Side-chain swaps in a nanobody against a Bacteroidota protein

The target is a carboxypeptidase regulatory-like domain-containing protein from Bacteroidota.

Target sequence: MKIRNLLWMLLLPALLAGCKTEVIPSGDLFITTRYEGMAENNVEVWVYESWQQFQGYEYLVSGFTNDYGEITFTDLEPGKYYLEAEKEKSSYFVLSKVDSVEIVDGRQTNKILNLESPAK

Starting nanobody, numbered sequentially along the chain: QVQLQESGGGLVQPGGSLRLSCAASGDPDYGPFFGWYRQSPGKQRELVATITHFWSYQHVYSVKGRFTISRENAKNAWYLQMNSLKPEDTGVYYCHASPDSTNASWGQGTQVTVSS

Backbone model:
Amino acid sequence: MKIRNLLWMLLLPALLAGCKTEVIPSGDLFITTRYEGMAENNVEVWVYESWQQFQGYEYLVSGFTNDYGEITFTDLEPGKYYLEAEKEKSSYFVLSKVDSVEIVDGRQTNKILNLESPAK
Amino acid sequence: QVQLQESGGGLVQPGGSLRLSCAASGDPDYGPFFGWYRQSPGKQRELVATITHFWSYQHVYSVKGRFTISRENAKNAWYLQMNSLKPEDTGVYYCHASPDSTNASWGQGTQVTVSS
Repeated sequence: MKIRNLLWMLLLPALLAGCKTEVIPSGDLFITTRYEGMAENNVEVWVYESWQQFQGYEYLVSGFTNDYGEITFTDLEPGKYYLEAEKEKSSYFVLSKVDSVEIVDGRQTNKILNLESPAK
Repeated sequence: QVQLQESGGGLVQPGGSLRLSCAASGDPDYGPFFGWYRQSPGKQRELVATITHFWSYQHVYSVKGRFTISRENAKNAWYLQMNSLKPEDTGVYYCHASPDSTNASWGQGTQVTVSS
């Protein structure tokens, strides 16, 4: 009696769980950082989920571009993100870019961040 | 469209201090570069200081160590604290916001006069 009920309930939830979607919508973001048309390495890149989180320094993920000026962020939920890239070239010289991007389910989104210096 | 409003200029004696303020309204996402230029009588306008989200810089050597730029994100505002003021600091100070090295939005300017 008890064992029959236990087996039936255990099998039923497992079968239903096994048939349901295990796929969570996600996309990847591939970023290239450039300055004056050339790859810029060692750029710190921050990804924010909203403007308010950007204003509050509340980033989702961050990292540095490699020697080719490249970084990938994986498994992002679809939607709009704000991007910030900065590199201090010297104590008097900073590169920066703020931008946005749309992440699409099941795809890699490629984004080029053309870093700038202050207006003269 | 961002609109920028300066305040805090005035007349001050040499060695004195002033704090300039810039408030942004409208669409304030005209970053990442925010800062201050100045134009002295008979001279070209020059970039004094810049601030980004994480870093700040002084661009005019003669103000090194005397001026400090800061920002207050909750108010969409940035500031120039000017200490140990000298007569050569006299001029019109403009706040700016820019996305790159060639474009900027400007305030109307605030006069700073340093004289005895």

All structures here are computed, and so is every verdict on whether a swap helps binding, harms it or leaves it alone; nothing is measured.

Trial 1 swaps F to R at position 33 and F to M at position 54 of the binder. F33, in CDR1, rests against target S96 and the E116 to P118 loop, while F54, in CDR2, lies against target W46, Y57, E84 and E86. The variant is predicted to bind far more weakly. It has no reliable placement, so the loss cannot be traced to either swap.

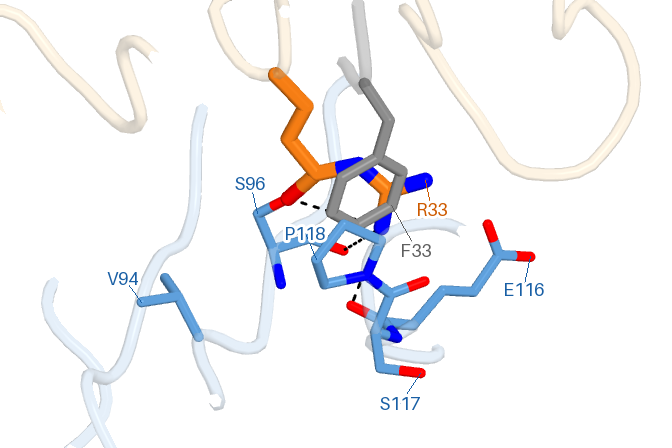
F to R at position 33 near target S96 and E116 to P118, with the old side chain gray, the new one orange and target residues blue. These views use one predicted model apiece and draw its polar contacts as dashes; some don't hold up in repeat predictions, and the text doesn't count them.

Trial 2 swaps W to P at position 55 and S to G at position 101. Binder W55 contacts target W46 and E86 and hydrogen-bonds to E88; S101, in CDR3, only grazes target E116 to K120. The modelled interface deteriorates sharply, leaving the pose uncertain. Proline removes a large ring and constrains the backbone, which may disturb CDR2.

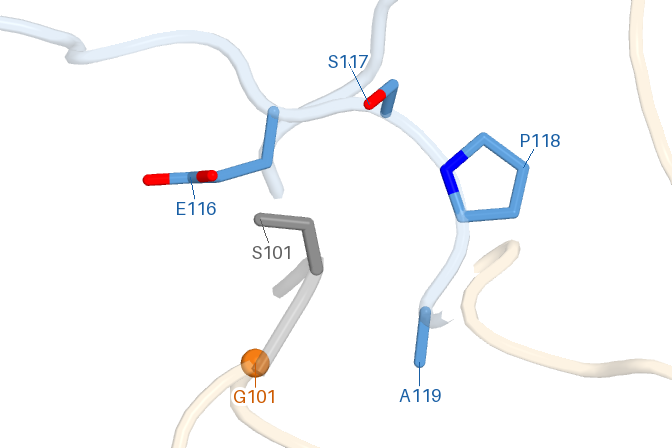
S to G at position 101 near target E116 to A119, with the variant laid onto the earlier pose.

Trial 3 swaps H to Y at position 59 and S to M at position 101. Binder H59 brushes target Y92 and P118, and S101 skims the target's terminal loop. The pair is predicted to impair binding. No dependable pose emerges, and the faint original contacts do not explain why.

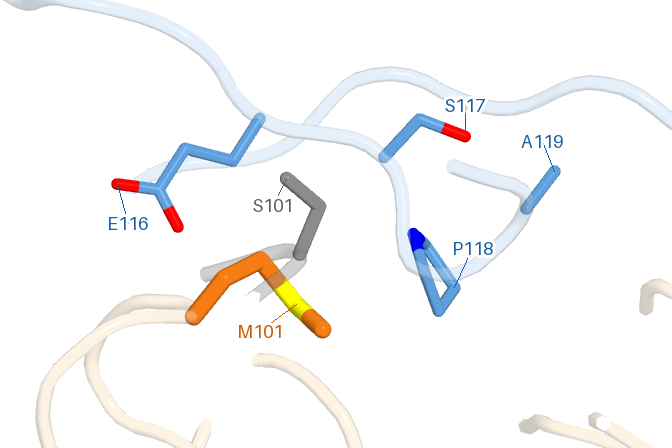
S to M at position 101 near target E116 to A119.

Trial 4 swaps P to T at position 32 and D to Y at position 100. Binder P32 sits against target S96 and K97, and D100 against target E116. The modelled interaction gets weaker. With the binder's placement in doubt, neither new residue can be judged separately.

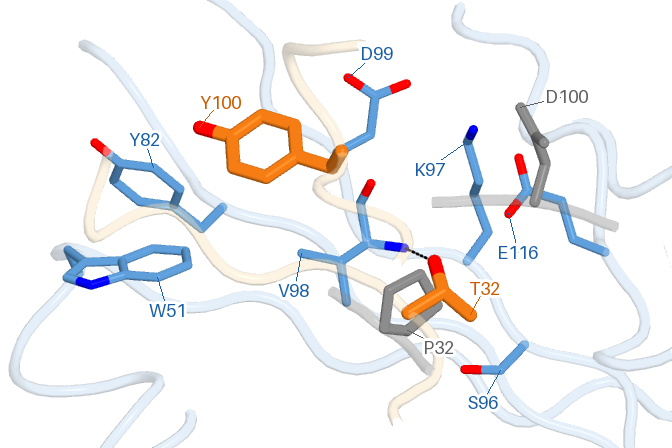
P to T at position 32 and D to Y at position 100, with target W51, Y82, S96 to D99 and E116.

Trial 5 swaps F to L at position 33 and T to S at position 52. Binder F33 covers target S96 and E116 to P118, and T52 hydrogen-bonds to target E86. Predicted binding is much weaker, with no trustworthy pose. Both swaps are conservative but trim the side chain, so a close fit may matter at one or both sites.

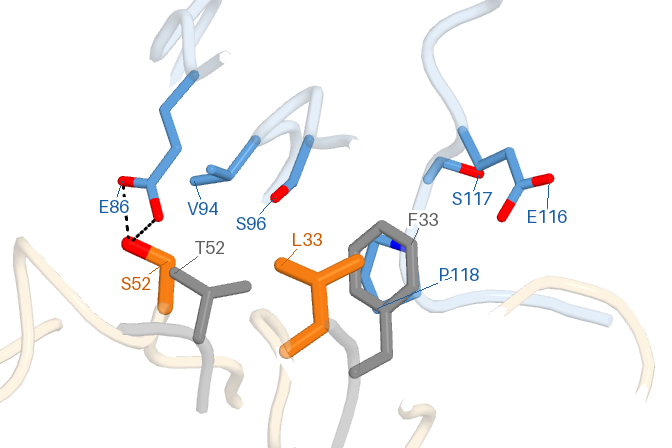
F to L at position 33 and T to S at position 52, with target E86, V94, S96 and E116 to P118.

Trial 6 swaps Q to L at position 58 and D to T at position 100. Binder Q58 lightly touches target Y92, and D100 meets target E116. The modelled interaction is about as strong as before. L58 lies along target Y92, F93 and V94, and T100 reaches target V98, but binder W55 loses its hydrogen bond to target E88. Gains and losses may cancel, and the starting design remains the running best.

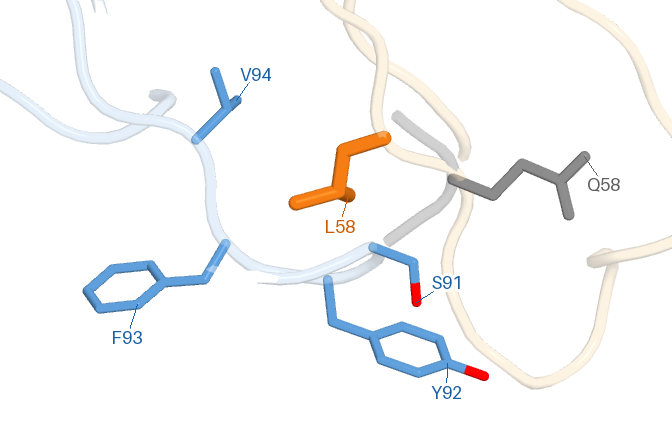
Q to L at position 58 near target S91 to V94, with the old binder laid onto the new pose.

Trial 7 swaps F to Y at position 33 and Y to H at position 57. Binder F33 adjoins target S96 and E116 to P118, while binder Y57 contacts target E88, S91, Y92 and V94. The swaps are predicted to impair binding severely. The pose is unresolved, so the cause is unclear, but keeping both positions aromatic is not enough.

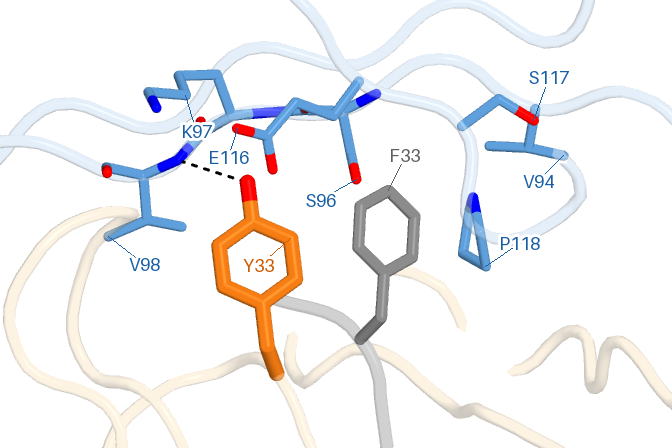
F to Y at position 33 near target V94, S96 to V98 and E116 to P118.

Trial 8 swaps F to R at position 54 and D to F at position 100. Binder F54 lies against target W46, Y57, E84 and E86, and D100 against target E116. This variant is predicted to bind far more tightly and becomes the running best, carrying both swaps forward.

The pose shifts. Binder R54 keeps contact with target W46 and E86, hydrogen-bonds to Y48 and forms a salt bridge with E84. Binder F100 settles against target W51, Y82, V98 and D99, and binder S56 gains a hydrogen bond to target E86. Both swaps plausibly contribute: one brings positive charge to strand glutamates, and the other trades an acid beside an acid for a ring on a largely hydrophobic patch.

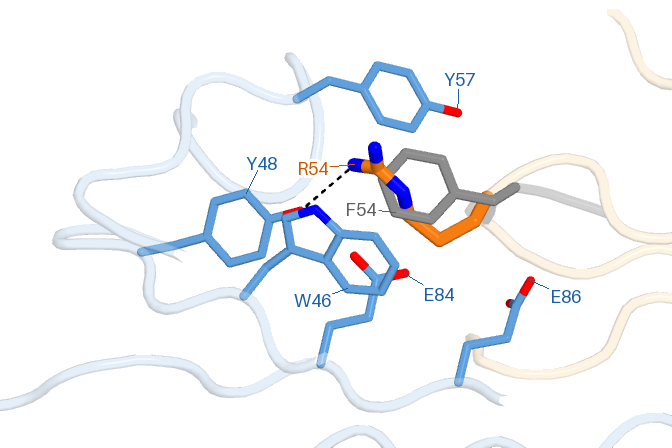
F to R at position 54 near target W46, Y48, Y57, E84 and E86.

Trial 9 swaps P to Y at position 32 and S to R at position 98. Binder P32 touches target S96 and K97, while S98 has no lasting contact. The modelled interface deteriorates. Y32 hydrogen-bonds to target E116 and R98 forms a salt bridge with it, yet binder Q58 loses contact with target V94 and P118, and H59 with target Y92. The new bonds may come at the expense of CDR2's fit.

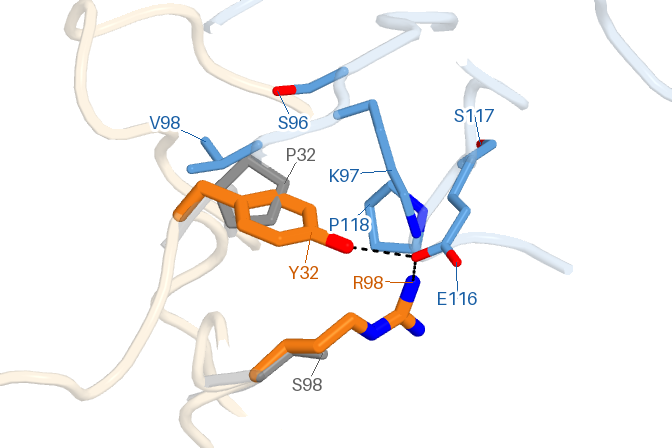
P to Y at position 32 and S to R at position 98, with target S96 to V98 and E116 to P118.

Trial 10 swaps F to K at position 33 and T to V at position 50. Binder F33 now spans target V94, S96 and E116 to P118, and T50 touches target P118. The modelled interaction gets much weaker. V50 keeps its contact, but K33 offers only a hydrogen bond to the backbone of target S117, and binder P32 loses target S96 and K97. Lysine probably replaces too little of what the ring supplied.

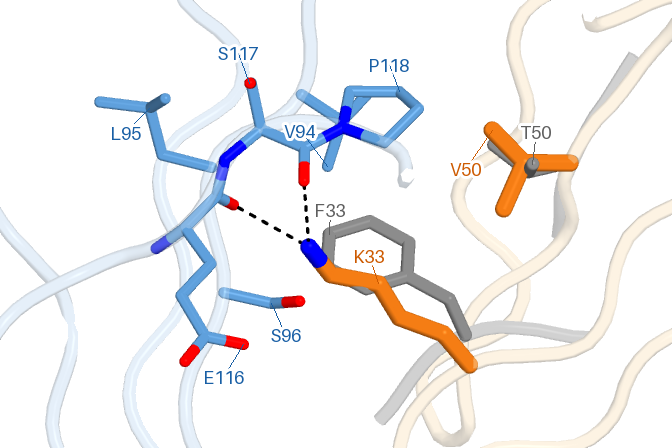
F to K at position 33 and T to V at position 50, with target V94 to S96 and E116 to P118.

Trial 11 swaps F to R at position 33 and S to A at position 56. Binder F33 bridges the target's V94 to S96 strand and its terminal loop; S56 hydrogen-bonds to target E86 and touches V94. The result is predicted to bind much more weakly. R33 hydrogen-bonds to target S96 and the backbones of V94 and E116, and touches P118. A56 has no stable contact, and binder Q58 loses its hydrogen bond to the target V94 backbone. The missing serine hydroxyl is a plausible cause.

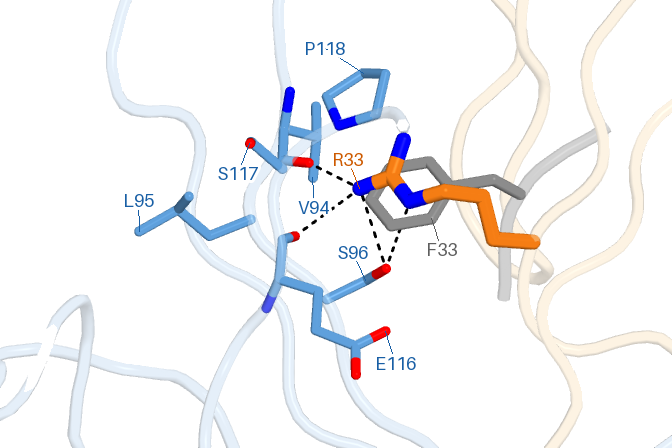
F to R at position 33 near target V94 to S96 and E116 to P118.

Trial 12 swaps R to G at position 54 and Q to D at position 58. Binder R54 bonds to target E84 and Y48; Q58 lies along target Y92 to V94 and P118 and hydrogen-bonds to the V94 backbone. A large loss of binding is predicted. G54 makes only backbone hydrogen bonds to target E84 and E86, D58 disengages, and binder S56 loses its bond to E86. Removing a positive charge and adding a negative one probably suits this acidic face poorly.

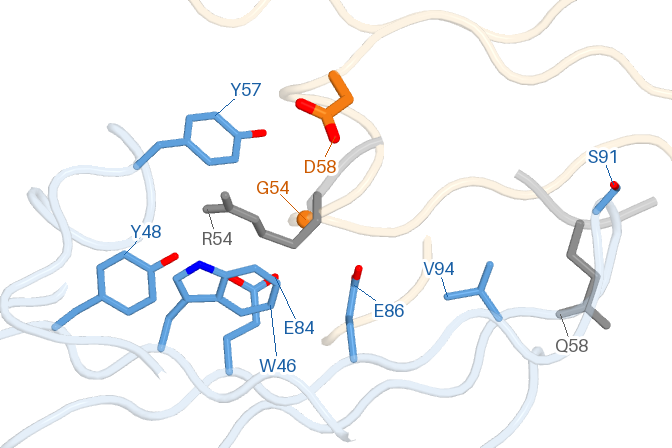
R to G at position 54 and Q to D at position 58, with target W46, Y48, Y57, E84, E86, S91 and V94.

Trial 13 swaps P to T at position 28 and F to Y at position 33. Binder P28 grazes target W51 and Q55, and F33 lies between target V94, S96 and E116 to P118. The modelled interaction weakens. T28 stays peripheral, while Y33 adds hydrogen bonds to the backbones of target V94, S96 and E116. However, binder L47, T52 and H59 lose packing with target P118, E86 and Y92 respectively, so the longer rigid side chain may unsettle the surrounding fit.

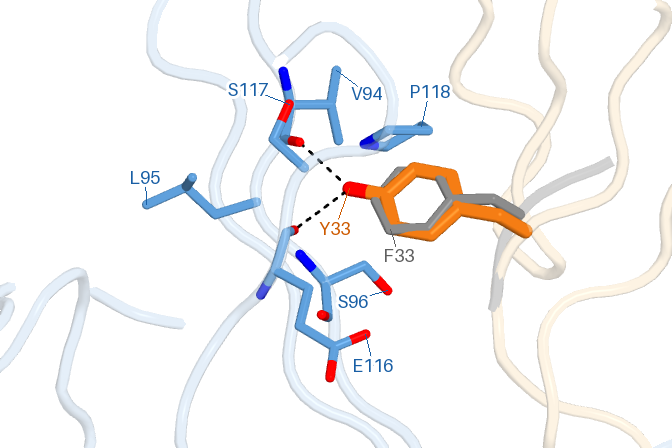
F to Y at position 33 near target V94 to S96 and E116 to P118.

Trial 14 swaps F to R at position 33 and H to R at position 53. Binder F33 contacts target V94, S96 and E116 to P118. Binder H53 sits against target F54, Y57 and E84, with hydrogen bonds to each. The modelled interface improves, and both swaps enter the running best.

R53 keeps those contacts and turns the bond with target E84 into a salt bridge, probably helped by arginine's dependable positive charge. Binder Y30 gains contact with target W51 and Q55. R33 bonds just as in trial 11, which suggests that the accompanying swaps account for the opposite outcomes. Its own contribution is not isolated.

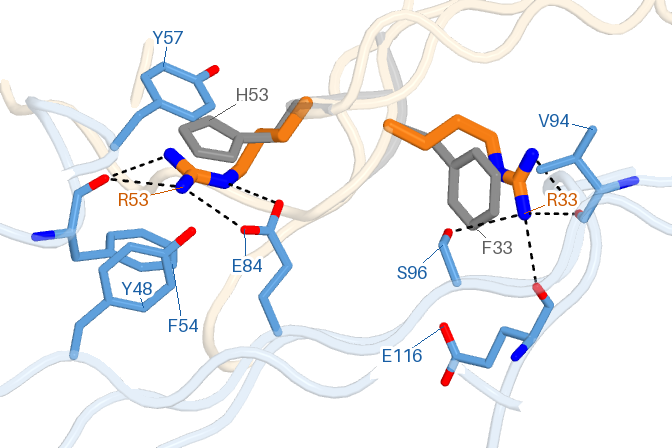
H to R at position 53 and F to R at position 33, with target Y48, F54, Y57, E84, V94, S96 and E116.

Trial 15 swaps R to I at position 33 and Y to N at position 57. Binder R33 hydrogen-bonds to target V94, S96 and E116, while binder Y57 now only skirts target E88, S91 and V94. The variant is predicted to bind more weakly. I33 touches target S96 and E116 to P118 without hydrogen bonds, N57 makes no lasting contact, and binder Y30 loses target W51 and Q55. Losing arginine's bonds may explain part of the decline.

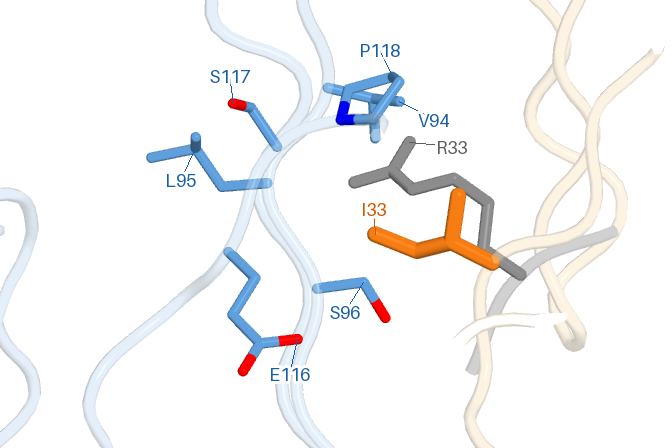
R to I at position 33 near target V94 to S96 and E116 to P118.

Trial 16 swaps P to T at position 32 and Y to I at position 57. Binder P32 rests against target S96, K97 and V98, and binder Y57 has only glancing contact with target E88, S91 and V94. The pair is predicted to improve binding, and both swaps join the running best. T32 touches only target V98, I57 remains marginal, and binder F100 loses contact with target F54. These contacts do not explain the gain; a change in loop conformation is one possibility.

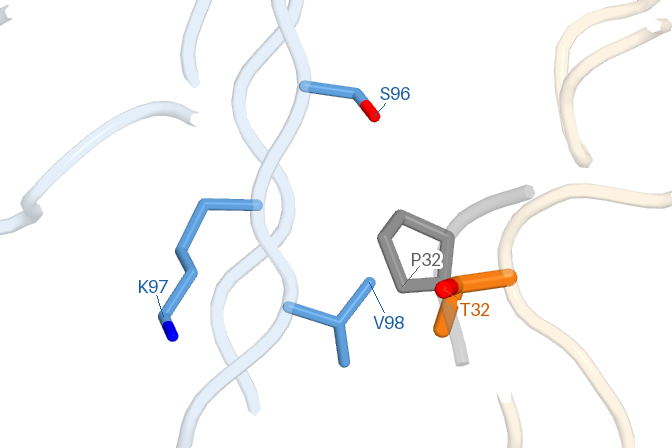
P to T at position 32 near target S96, K97 and V98.

Trial 17 swaps D to T at position 29 and T to N at position 52. Binder D29 brushes target W51, and T52 both touches and hydrogen-bonds to target E86. The modelled interaction gets far weaker, and no credible pose remains. As in trial 5, another polar residue may be a poor substitute for threonine's shape, though the other swap could also matter.

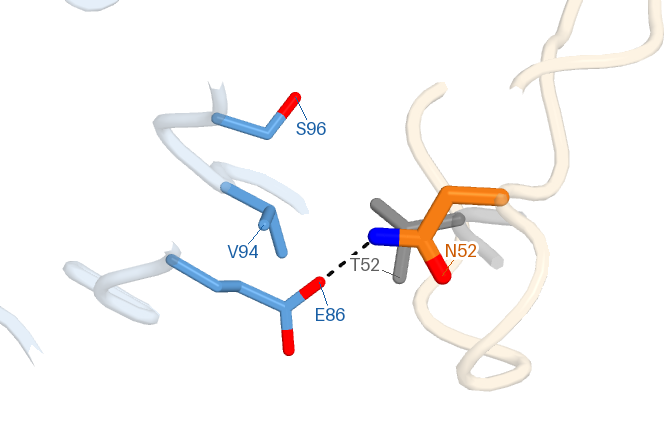
T to N at position 52 near target E86, V94 and S96.

Trial 18 swaps R to K at position 53 and R to Y at position 54. Both binder arginines form salt bridges with target E84, hydrogen-bond to Y48 and contact Y57. Predicted binding falls steeply, with no reliable pose. Tyrosine lacks the charge and lysine lacks the flat, multiply bonding guanidinium group, so the network around target E84 probably suffers.

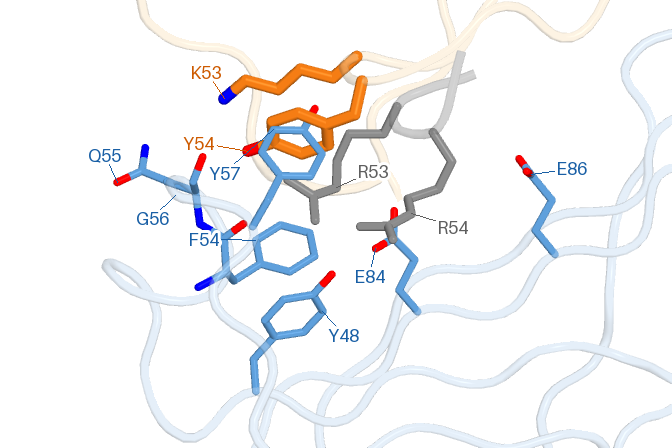
R to K at position 53 and R to Y at position 54 near target Y48, F54 to Y57, E84 and E86, with the variant laid onto the earlier pose.

Trial 19 swaps T to I at position 52 and S to T at position 56. Both binder residues hydrogen-bond to target E86, and S56 also touches target V94. The modelled interface deteriorates greatly. I52 meets target V94 instead, T56 has no stable contact, and a new bond from binder W55 to target E86 does not compensate. Isoleucine cannot hydrogen-bond through its side chain, and threonine's extra methyl may keep its hydroxyl from reaching the glutamate.

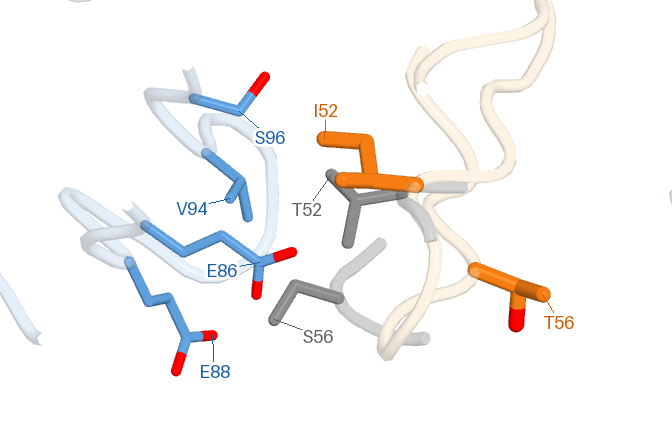
T to I at position 52 and S to T at position 56, with target E86, E88, V94 and S96.

The best design overall comes from trial 16 and carries T32, R33, R53, R54, I57 and F100. It is predicted to bind far more tightly than the starting nanobody, with a confidently modelled interface.

Final sequence: QVQLQESGGGLVQPGGSLRLSCAASGDPDYGTRFGWYRQSPGKQRELVATITRRWSIQHVYSVKGRFTISRENAKNAWYLQMNSLKPEDTGVYYCHASPFSTNASWGQGTQVTVSS

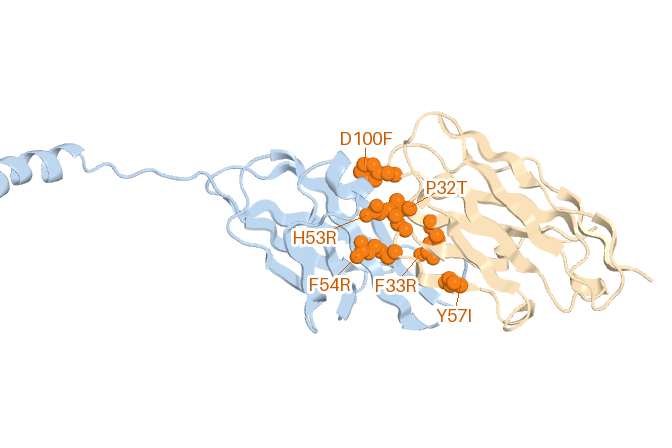
The whole final complex, with the target pale blue, the binder pale orange and side chains that differ from the start as orange spheres.

The predictions favor a CDR2 matched to the target's acidic strand. Arginines at binder positions 53 and 54 pair with target E84 amid aromatic residues, and the small hydroxyl side chains of binder T52 and S56 bond to target E86. Binder Q58 follows the target's Y92 to V94 stretch and hydrogen-bonds to its backbone. In CDR3, the predictions favor phenylalanine at position 100 against target W51, Y82 and V98. In CDR1, arginine at position 33 links the target's V94 to S96 strand with its E116 loop, although it accompanies a predicted gain only alongside R53. Binder T32 and I57 are favored as a pair, for unclear reasons.

The predictions disfavor variants that give up either CDR2 arginine, alter T52 or S56, put an acid at position 58, or place lysine, tyrosine or an aliphatic residue at position 33. Every trial pairs its swaps, so these preferences are inferences. New bonds to target E116 are not expected to help when CDR2 loses its fit in exchange.